# Nanobody design against a Mycolicibacterium agri glycoside hydrolase

This site on a glycoside hydrolase from Mycolicibacterium agri mixes lysines and arginines with exposed aromatic and aliphatic side chains. A binder has to cover the nonpolar surface while leaving nearby charges either paired or in water. All structures here are computed, and every reported effect comes from a prediction model's assessment of the interface, not from measurement.

Target sequence: MQVDTILAARAVSAAFPEILDIGGVRSDPLKWHPHGLAIDVMIPNARSEEGKALGDSVLAYVLANAERFGVVHAIWRQTIYRPDGSKRVMKSRGSDTANHYDHVHVATKGGGYPSEGQTFLR

Starting nanobody: QVQLVESGGGLVQSGDSLRLSCTASGRISDLDNVGWYRQAPGKRRELVADINSNGKPLYADSVKGRFTISRDNTKDTVYLQMNSLKPEDTAVYYCNADNFDERRDYWGKGTQVTVSS

In silico complex, binder last:
Amino acid sequence: MQVDTILAARAVSAAFPEILDIGGVRSDPLKWHPHGLAIDVMIPNARSEEGKALGDSVLAYVLANAERFGVVHAIWRQTIYRPDGSKRVMKSRGSDTANHYDHVHVATKGGGYPSEGQTFLR
Amino acid sequence: QVQLVESGGGLVQSGDSLRLSCTASGRISDLDNVGWYRQAPGKRRELVADINSNGKPLYADSVKGRFTISRDNTKDTVYLQMNSLKPEDTAVYYCNADNFDERRDYWGKGTQVTVSS
Repeated sequence: MQVDTILAARAVSAAFPEILDIGGVRSDPLKWHPHGLAIDVMIPNARSEEGKALGDSVLAYVLANAERFGVVHAIWRQTIYRPDGSKRVMKSRGSDTANHYDHVHVATKGGGYPSEGQTFLR
Repeated sequence: QVQLVESGGGLVQSGDSLRLSCTASGRISDLDNVGWYRQAPGKRRELVADINSNGKPLYADSVKGRFTISRDNTKDTVYLQMNSLKPEDTAVYYCNADNFDERRDYWGKGTQVTVSS
């Protein structure tokens, strides 16, 4: 993962102990995950009231810290959000995972890959 | 499908300016993100600048204040104005665009930018 993506992942993990799984680099038709520019914050019991509230809180947190994390966009519950306050409802892909109902997707500007001795600050 | 064609690369001196253009075969107003990535020898591809469908730009820290991204939806073209070029800006510059609803990523073939000291 690139440096801003690592920072976002660490900050979310620290802020939300309920989060048990954060995905990163994976194959995808879009560049964000394969190029180390995105994380998937998996939401436990995402369809429950508590899960929905947790996902909403993770989303709000990353958008409020968008400059610090270099956030380009975030996706939660079929809606793409941008740091400028805009949002767009996406077309349905027919499943909860494809529609981002079970995770919060966070994309960053990357900032390059960590070099030896690089320190990540909060 | 959308095809992206870059132009404007070349060899320049440190401190010079270049303007890159990326022309799309489709409407860039229908794309969620359009932008520029670069790959220097021995390094991985990195974001340089992105401009979203609302016209809001975002820049890598290493180019902020020196580079300006813009778009012209009537020409389906995205520009990267590169000022105060440095040798570390030497790379192949790739145009990229995406569409979340189509789940499609489009890449140009790249244009070489070389900045000599």

In the starting model, the binder's CDR3 lies against target D28 to W32 and reaches R88, K91 and R93. CDR1 and CDR2 both meet target R82, while CDR2 and the framework contact target K109. Each round tests a binder mutation against the reference, meaning the best design so far.

Round 1. D101A removes a CDR3 carboxylate that forms a salt bridge with target R88 and a hydrogen bond to the target K91 backbone. Predicted affinity falls. Alanine makes no stable contact with the target, which suggests that this basic patch needs a polar partner.

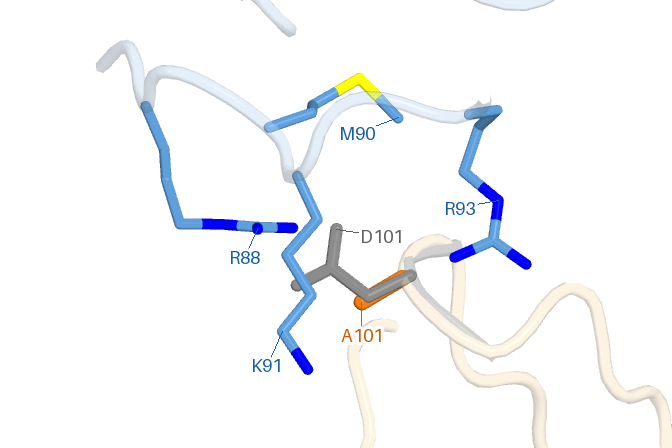
D101A near target R88, M90, K91 and R93, with the old side chain gray, the new one orange and target residues blue. Here and below, any dashes link polar atoms that lie close in one sampled model; the discussion ignores those that don't recur across predictions.

Round 2. L31F enlarges a CDR1 residue that has no persistent target contact. The mutation is predicted to boost binding and enters the reference. Phenylalanine also stays off the target, and binder D105 loses its salt bridge to target K31, so the contacts do not explain the gain.

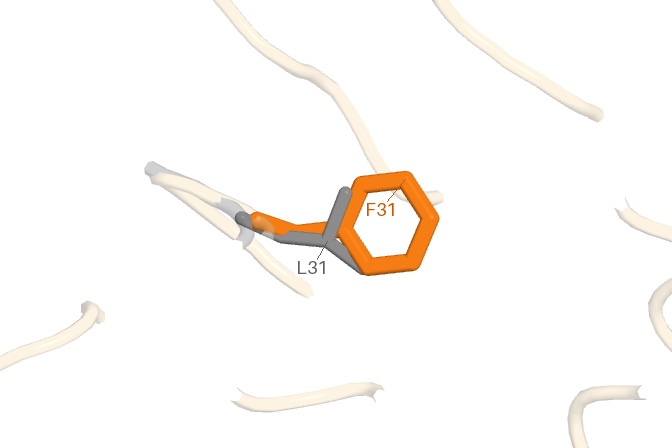
L31F, with no target residue close enough to draw.

Round 3. L58Y replaces a CDR2 leucine that rests against target V72 and K109. It is predicted to be neutral, and leucine stays. Tyrosine keeps only the V72 contact, at no evident cost in this background.

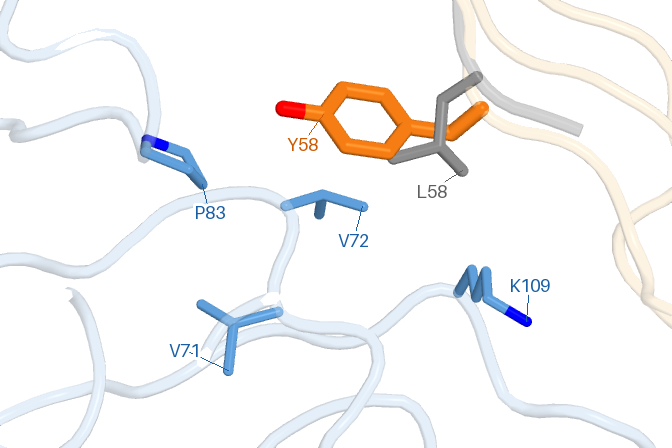
L58Y beside target V71, V72, P83 and K109.

Round 4. F100L changes a CDR3 residue whose ring sits among target L30, W32, H73, I75 and I80. Predicted affinity rises, and the reference now carries L31F and F100L. Leucine retains target L30 and H73, plus the backbone hydrogen bond to target R93. Binder D101 gains contact with target M90 but loses its hydrogen bond to K91, binder R103 reaches target L30, and binder D105 regains its salt bridge. The smaller side chain may let the loop settle more comfortably.

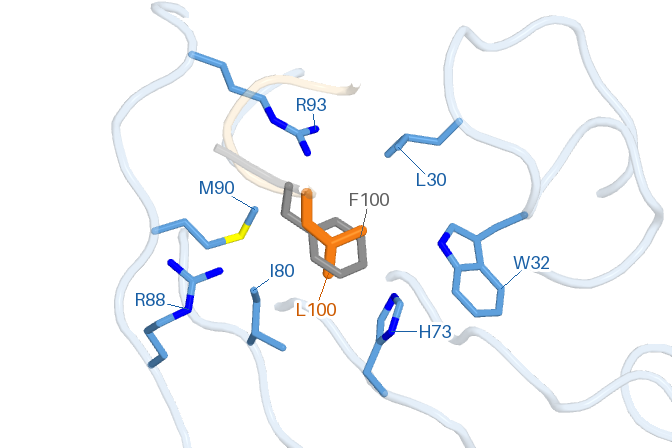
F100L among target L30, W32, H73, I80, M90 and R93.

Round 5. N33I puts a branched hydrophobe in place of the CDR1 asparagine lying against target W32. The result is a far poorer predicted binder. Isoleucine still touches W32, but binder L100 parts from target L30 and binder D101 from target M90, hinting that the change disturbs CDR3.

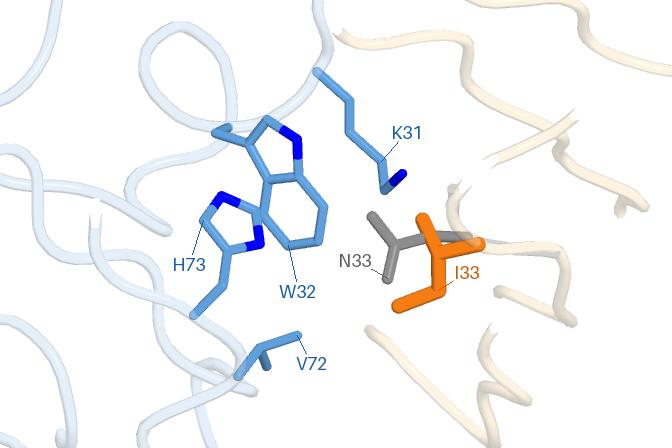
N33I near target K31, W32, V72 and H73.

Round 6. L58Y is tested again, now alongside L100, where the old leucine still contacts target V72 and K109. It is predicted to impair binding. Tyrosine again loses K109, although binder N54 gains a hydrogen bond to target D84. The contacts do not show why the outcome differs from round 3.

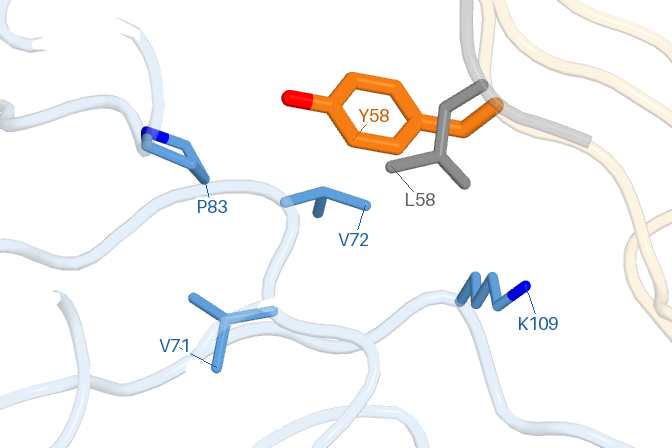
L58Y with target V71, V72, P83 and K109.

Round 7. D30S removes a CDR1 charge that makes no lasting contact with the target. Predicted affinity is essentially unchanged, and the mutation is not kept. Serine finds no partner either, consistent with a position outside the interface.

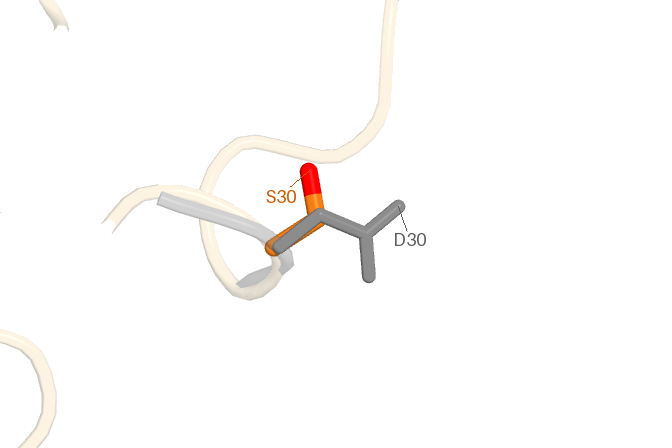
D30S, with no target residue within drawing range.

Round 8. N54S shortens the CDR2 side chain that hydrogen-bonds to target S86. This is predicted to diminish binding. Serine only grazes target D84, and neighboring binder S53 loses its hydrogen bond to target R82. Asparagine's reach probably supports both bonds.

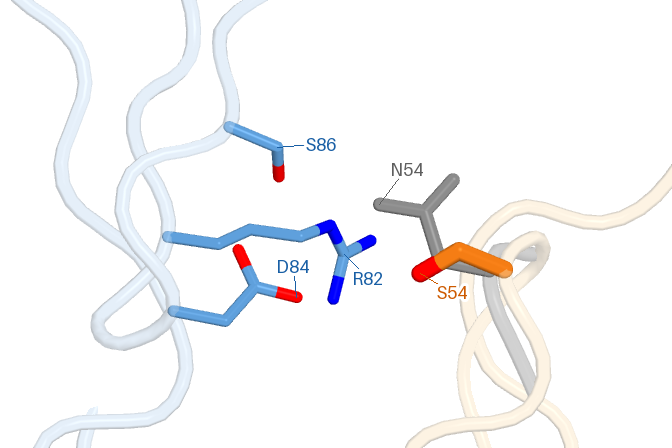
N54S beside target R82, D84 and S86.

Round 9. D105P replaces a CDR3 aspartate that lies against target L30 and K31, pairing with the lysine's charge and hydrogen-bonding to its backbone. The change is predicted to be strongly deleterious. Proline touches target P29 and L30 but makes neither polar interaction. Losing the hold on K31 is the likely cause, perhaps compounded by proline's rigid backbone.

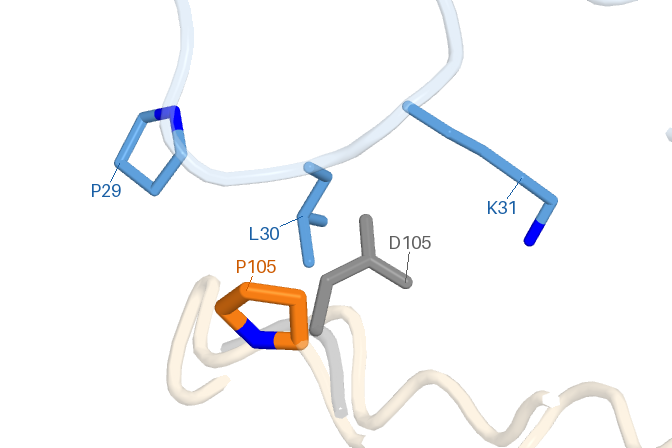
D105P near target P29, L30 and K31.

Round 10. V34M lengthens a CDR1 residue that does not consistently touch the target. Predicted affinity holds level, so valine stays. Methionine likewise adds nothing to the interface.

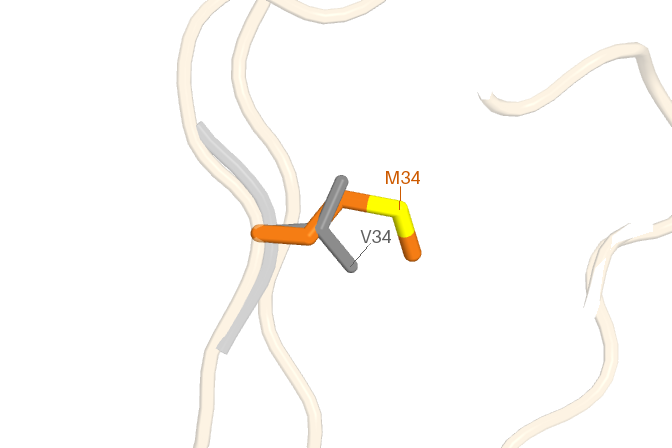
V34M, with no target residue near enough to show.

Round 11. K56L removes the charge from a CDR2 residue that just brushes target D84. The mutation is predicted to be neutral and is not adopted. Leucine sits more fully against D84, while backbone hydrogen bonds from binder D32 to target R82 and binder Y59 to target K109 disappear. Gains and losses may cancel.

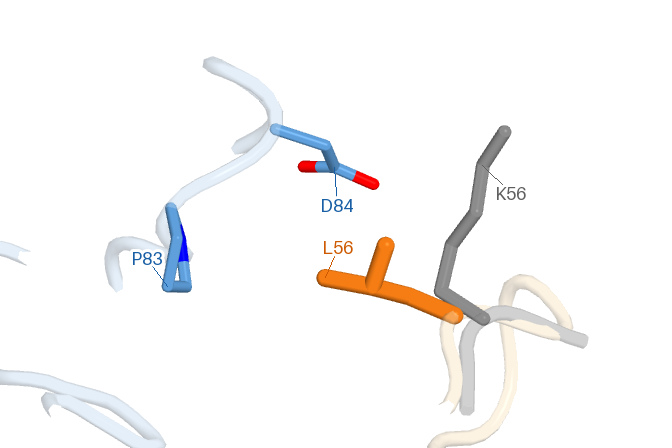
K56L beside target P83 and D84.

Round 12. D105Y puts an aromatic ring where aspartate engages both the backbone and the charge of target K31. Predicted affinity falls sharply. Like proline, tyrosine contacts only target P29 and L30, and binder L100 also loses its contacts with target L30 and R93. Two very different replacements thus point to the importance of aspartate's grip on K31.

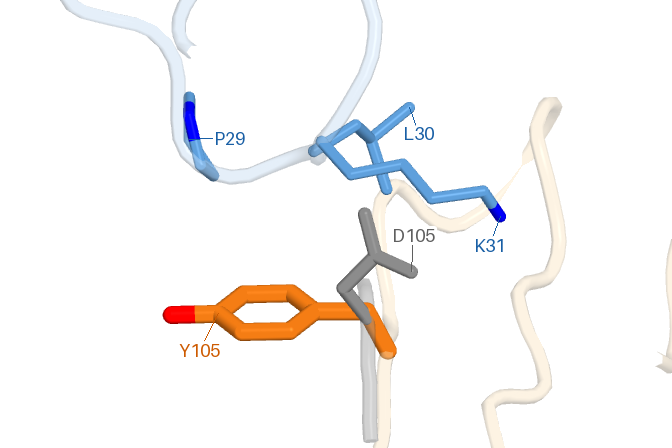
D105Y with target P29, L30 and K31.

Round 13. N33M swaps the asparagine against target W32 for a long, flexible hydrophobe. It is predicted to impair binding severely. Methionine touches target V72 as well as W32, but binder D105 loses its salt bridge to target K31. Together with round 5, this suggests that the position needs a compact polar residue, despite its aromatic neighbor.

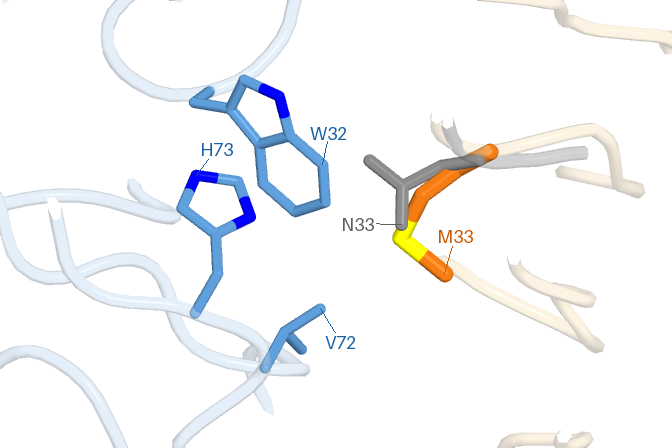
N33M near target W32, V72 and H73.

Round 14. L58G deletes the side chain that contacts target V72 and K109. This variant is a poorer predicted binder. Glycine reaches neither residue, so lost nonpolar packing is a plausible cause, possibly along with added backbone flexibility.

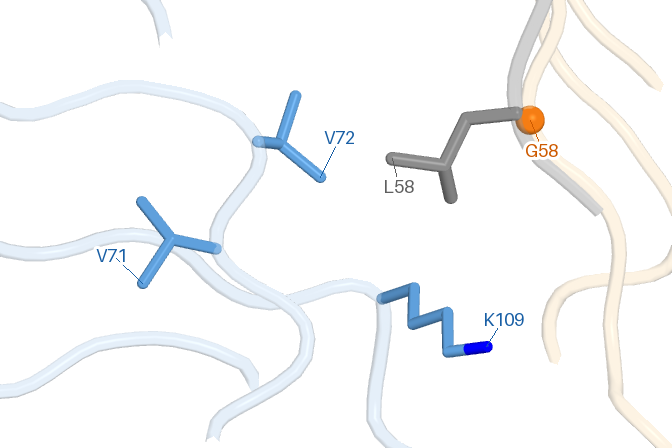
L58G beside target V71, V72 and K109.

Round 15. D98I replaces a CDR3 aspartate that forms a salt bridge with target K31 and a hydrogen bond with target W32. The mutation is predicted to diminish binding greatly. Isoleucine touches both residues but can form neither bond. Binder Y37 picks up a hydrogen bond to K31, apparently too little to replace the carboxylate.

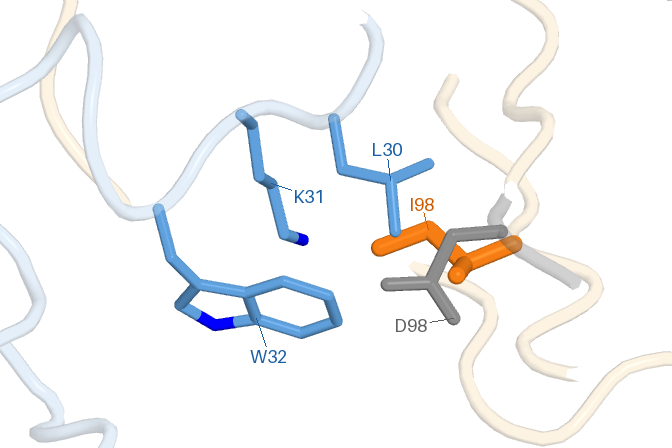
D98I near target L30, K31 and W32.

Round 16. L100Y returns a ring to the position where leucine contacts target L30 and H73. Predicted affinity falls steeply. Tyrosine keeps those contacts and adds packing against target I75, M90 and R93, while binder D101 loses target M90 and binder R103 loses target L30. Both lost contacts arrived with F100L, so an aromatic ring here may crowd its loop neighbors, and the hydroxyl may be costly to bury.

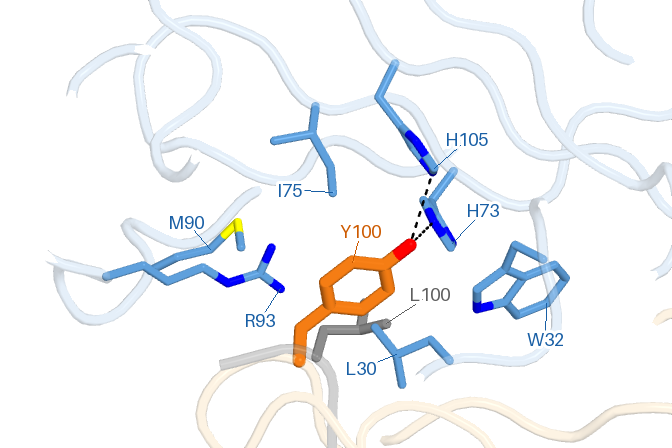
L100Y among target L30, W32, H73, I75, M90 and R93.

Round 17. R104N neutralizes a CDR3 residue in glancing contact with target L30. Predicted binding is about the same, and arginine stays. Asparagine is just as marginal, suggesting that this side chain contributes little.

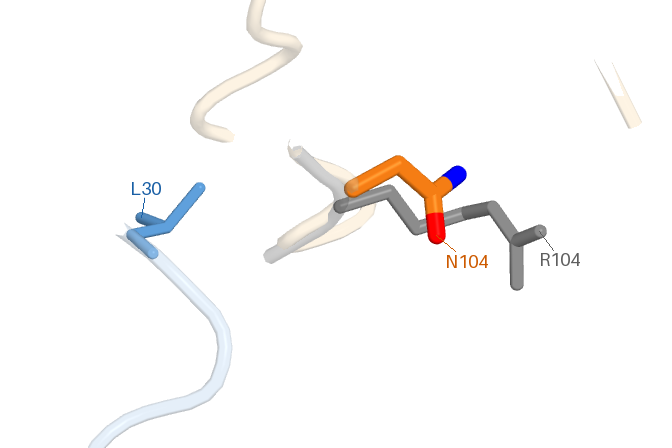
R104N beside target L30.

Round 18. N96D places a charge on a CDR3 residue that touches and hydrogen-bonds to target K31. It is predicted to be neutral and is not carried forward. A salt bridge replaces the hydrogen bond, but with binder D98 and D105 already paired to that lysine, another carboxylate may have little to add.

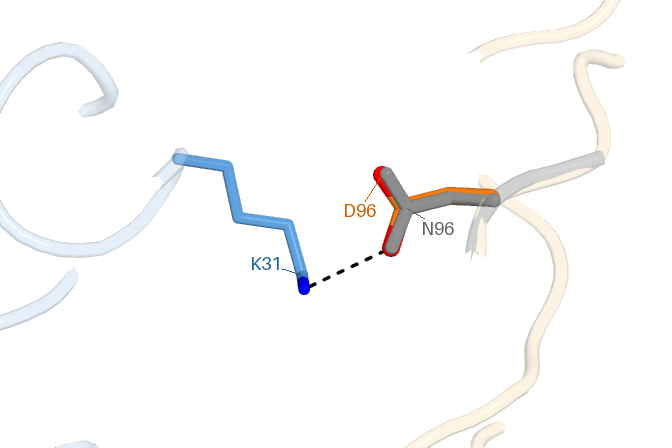
N96D next to target K31.

Round 19. R103K alters a CDR3 arginine that pairs with target D28, lies against target P29, L30 and R93, and sits near the positive charges of R26 and R93 on the target. Predicted affinity hardly moves, leaving the reference as it is. Lysine reproduces all these contacts, so either long basic side chain seems to serve.

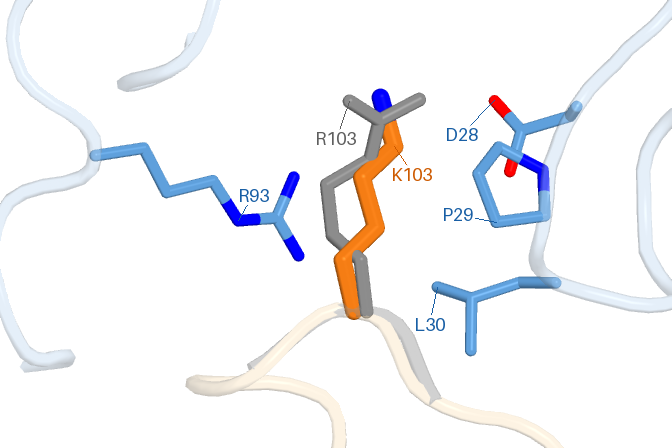
R103K among target D28, P29, L30 and R93.

The best design is the one from round 4, carrying L31F and F100L. It is a far better predicted binder than the start, and its interface is modelled with confidence.

Final sequence: QVQLVESGGGLVQSGDSLRLSCTASGRISDFDNVGWYRQAPGKRRELVADINSNGKPLYADSVKGRFTISRDNTKDTVYLQMNSLKPEDTAVYYCNADNLDERRDYWGKGTQVTVSS

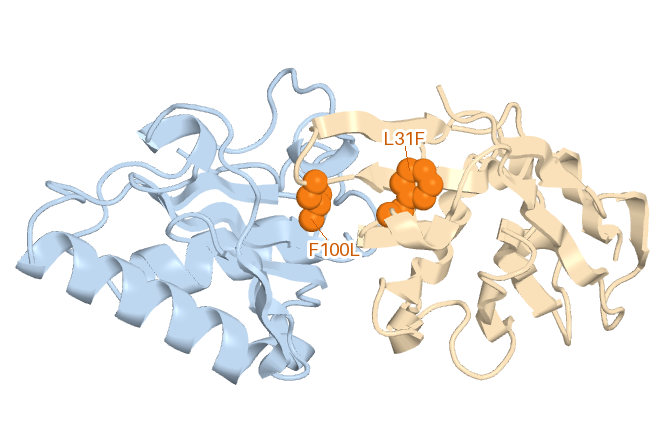
The final complex, with the target pale blue, the binder pale orange and the side chains changed by L31F and F100L as orange spheres.

## What the predictions favor

The predictions favor acidic CDR3 side chains facing the target's basic residues: binder D98 and D105 around target K31, and binder D101 at target R88. The replacements tried at D98 and D105 are especially costly, while an extra acid at binder position 96 brings no gain.

Fit appears to matter more than bulk. Binder position 100 favors leucine over phenylalanine and strongly disfavors tyrosine. Position 58 is best left as leucine against target V72 and K109, since neither tyrosine nor glycine improves on it. Asparagine is favored at binder position 33, against target W32, and at position 54, where it reaches target S86. Phenylalanine is preferred at binder position 31 for reasons the contacts do not reveal.

Binder positions 30, 34, 56 and 104 tolerate the substitutions tried, and 103 accepts lysine. The main thing to avoid is trading the binder's small polar residues around target K31 and W32 for hydrophobic ones, even when the new side chain still touches the target.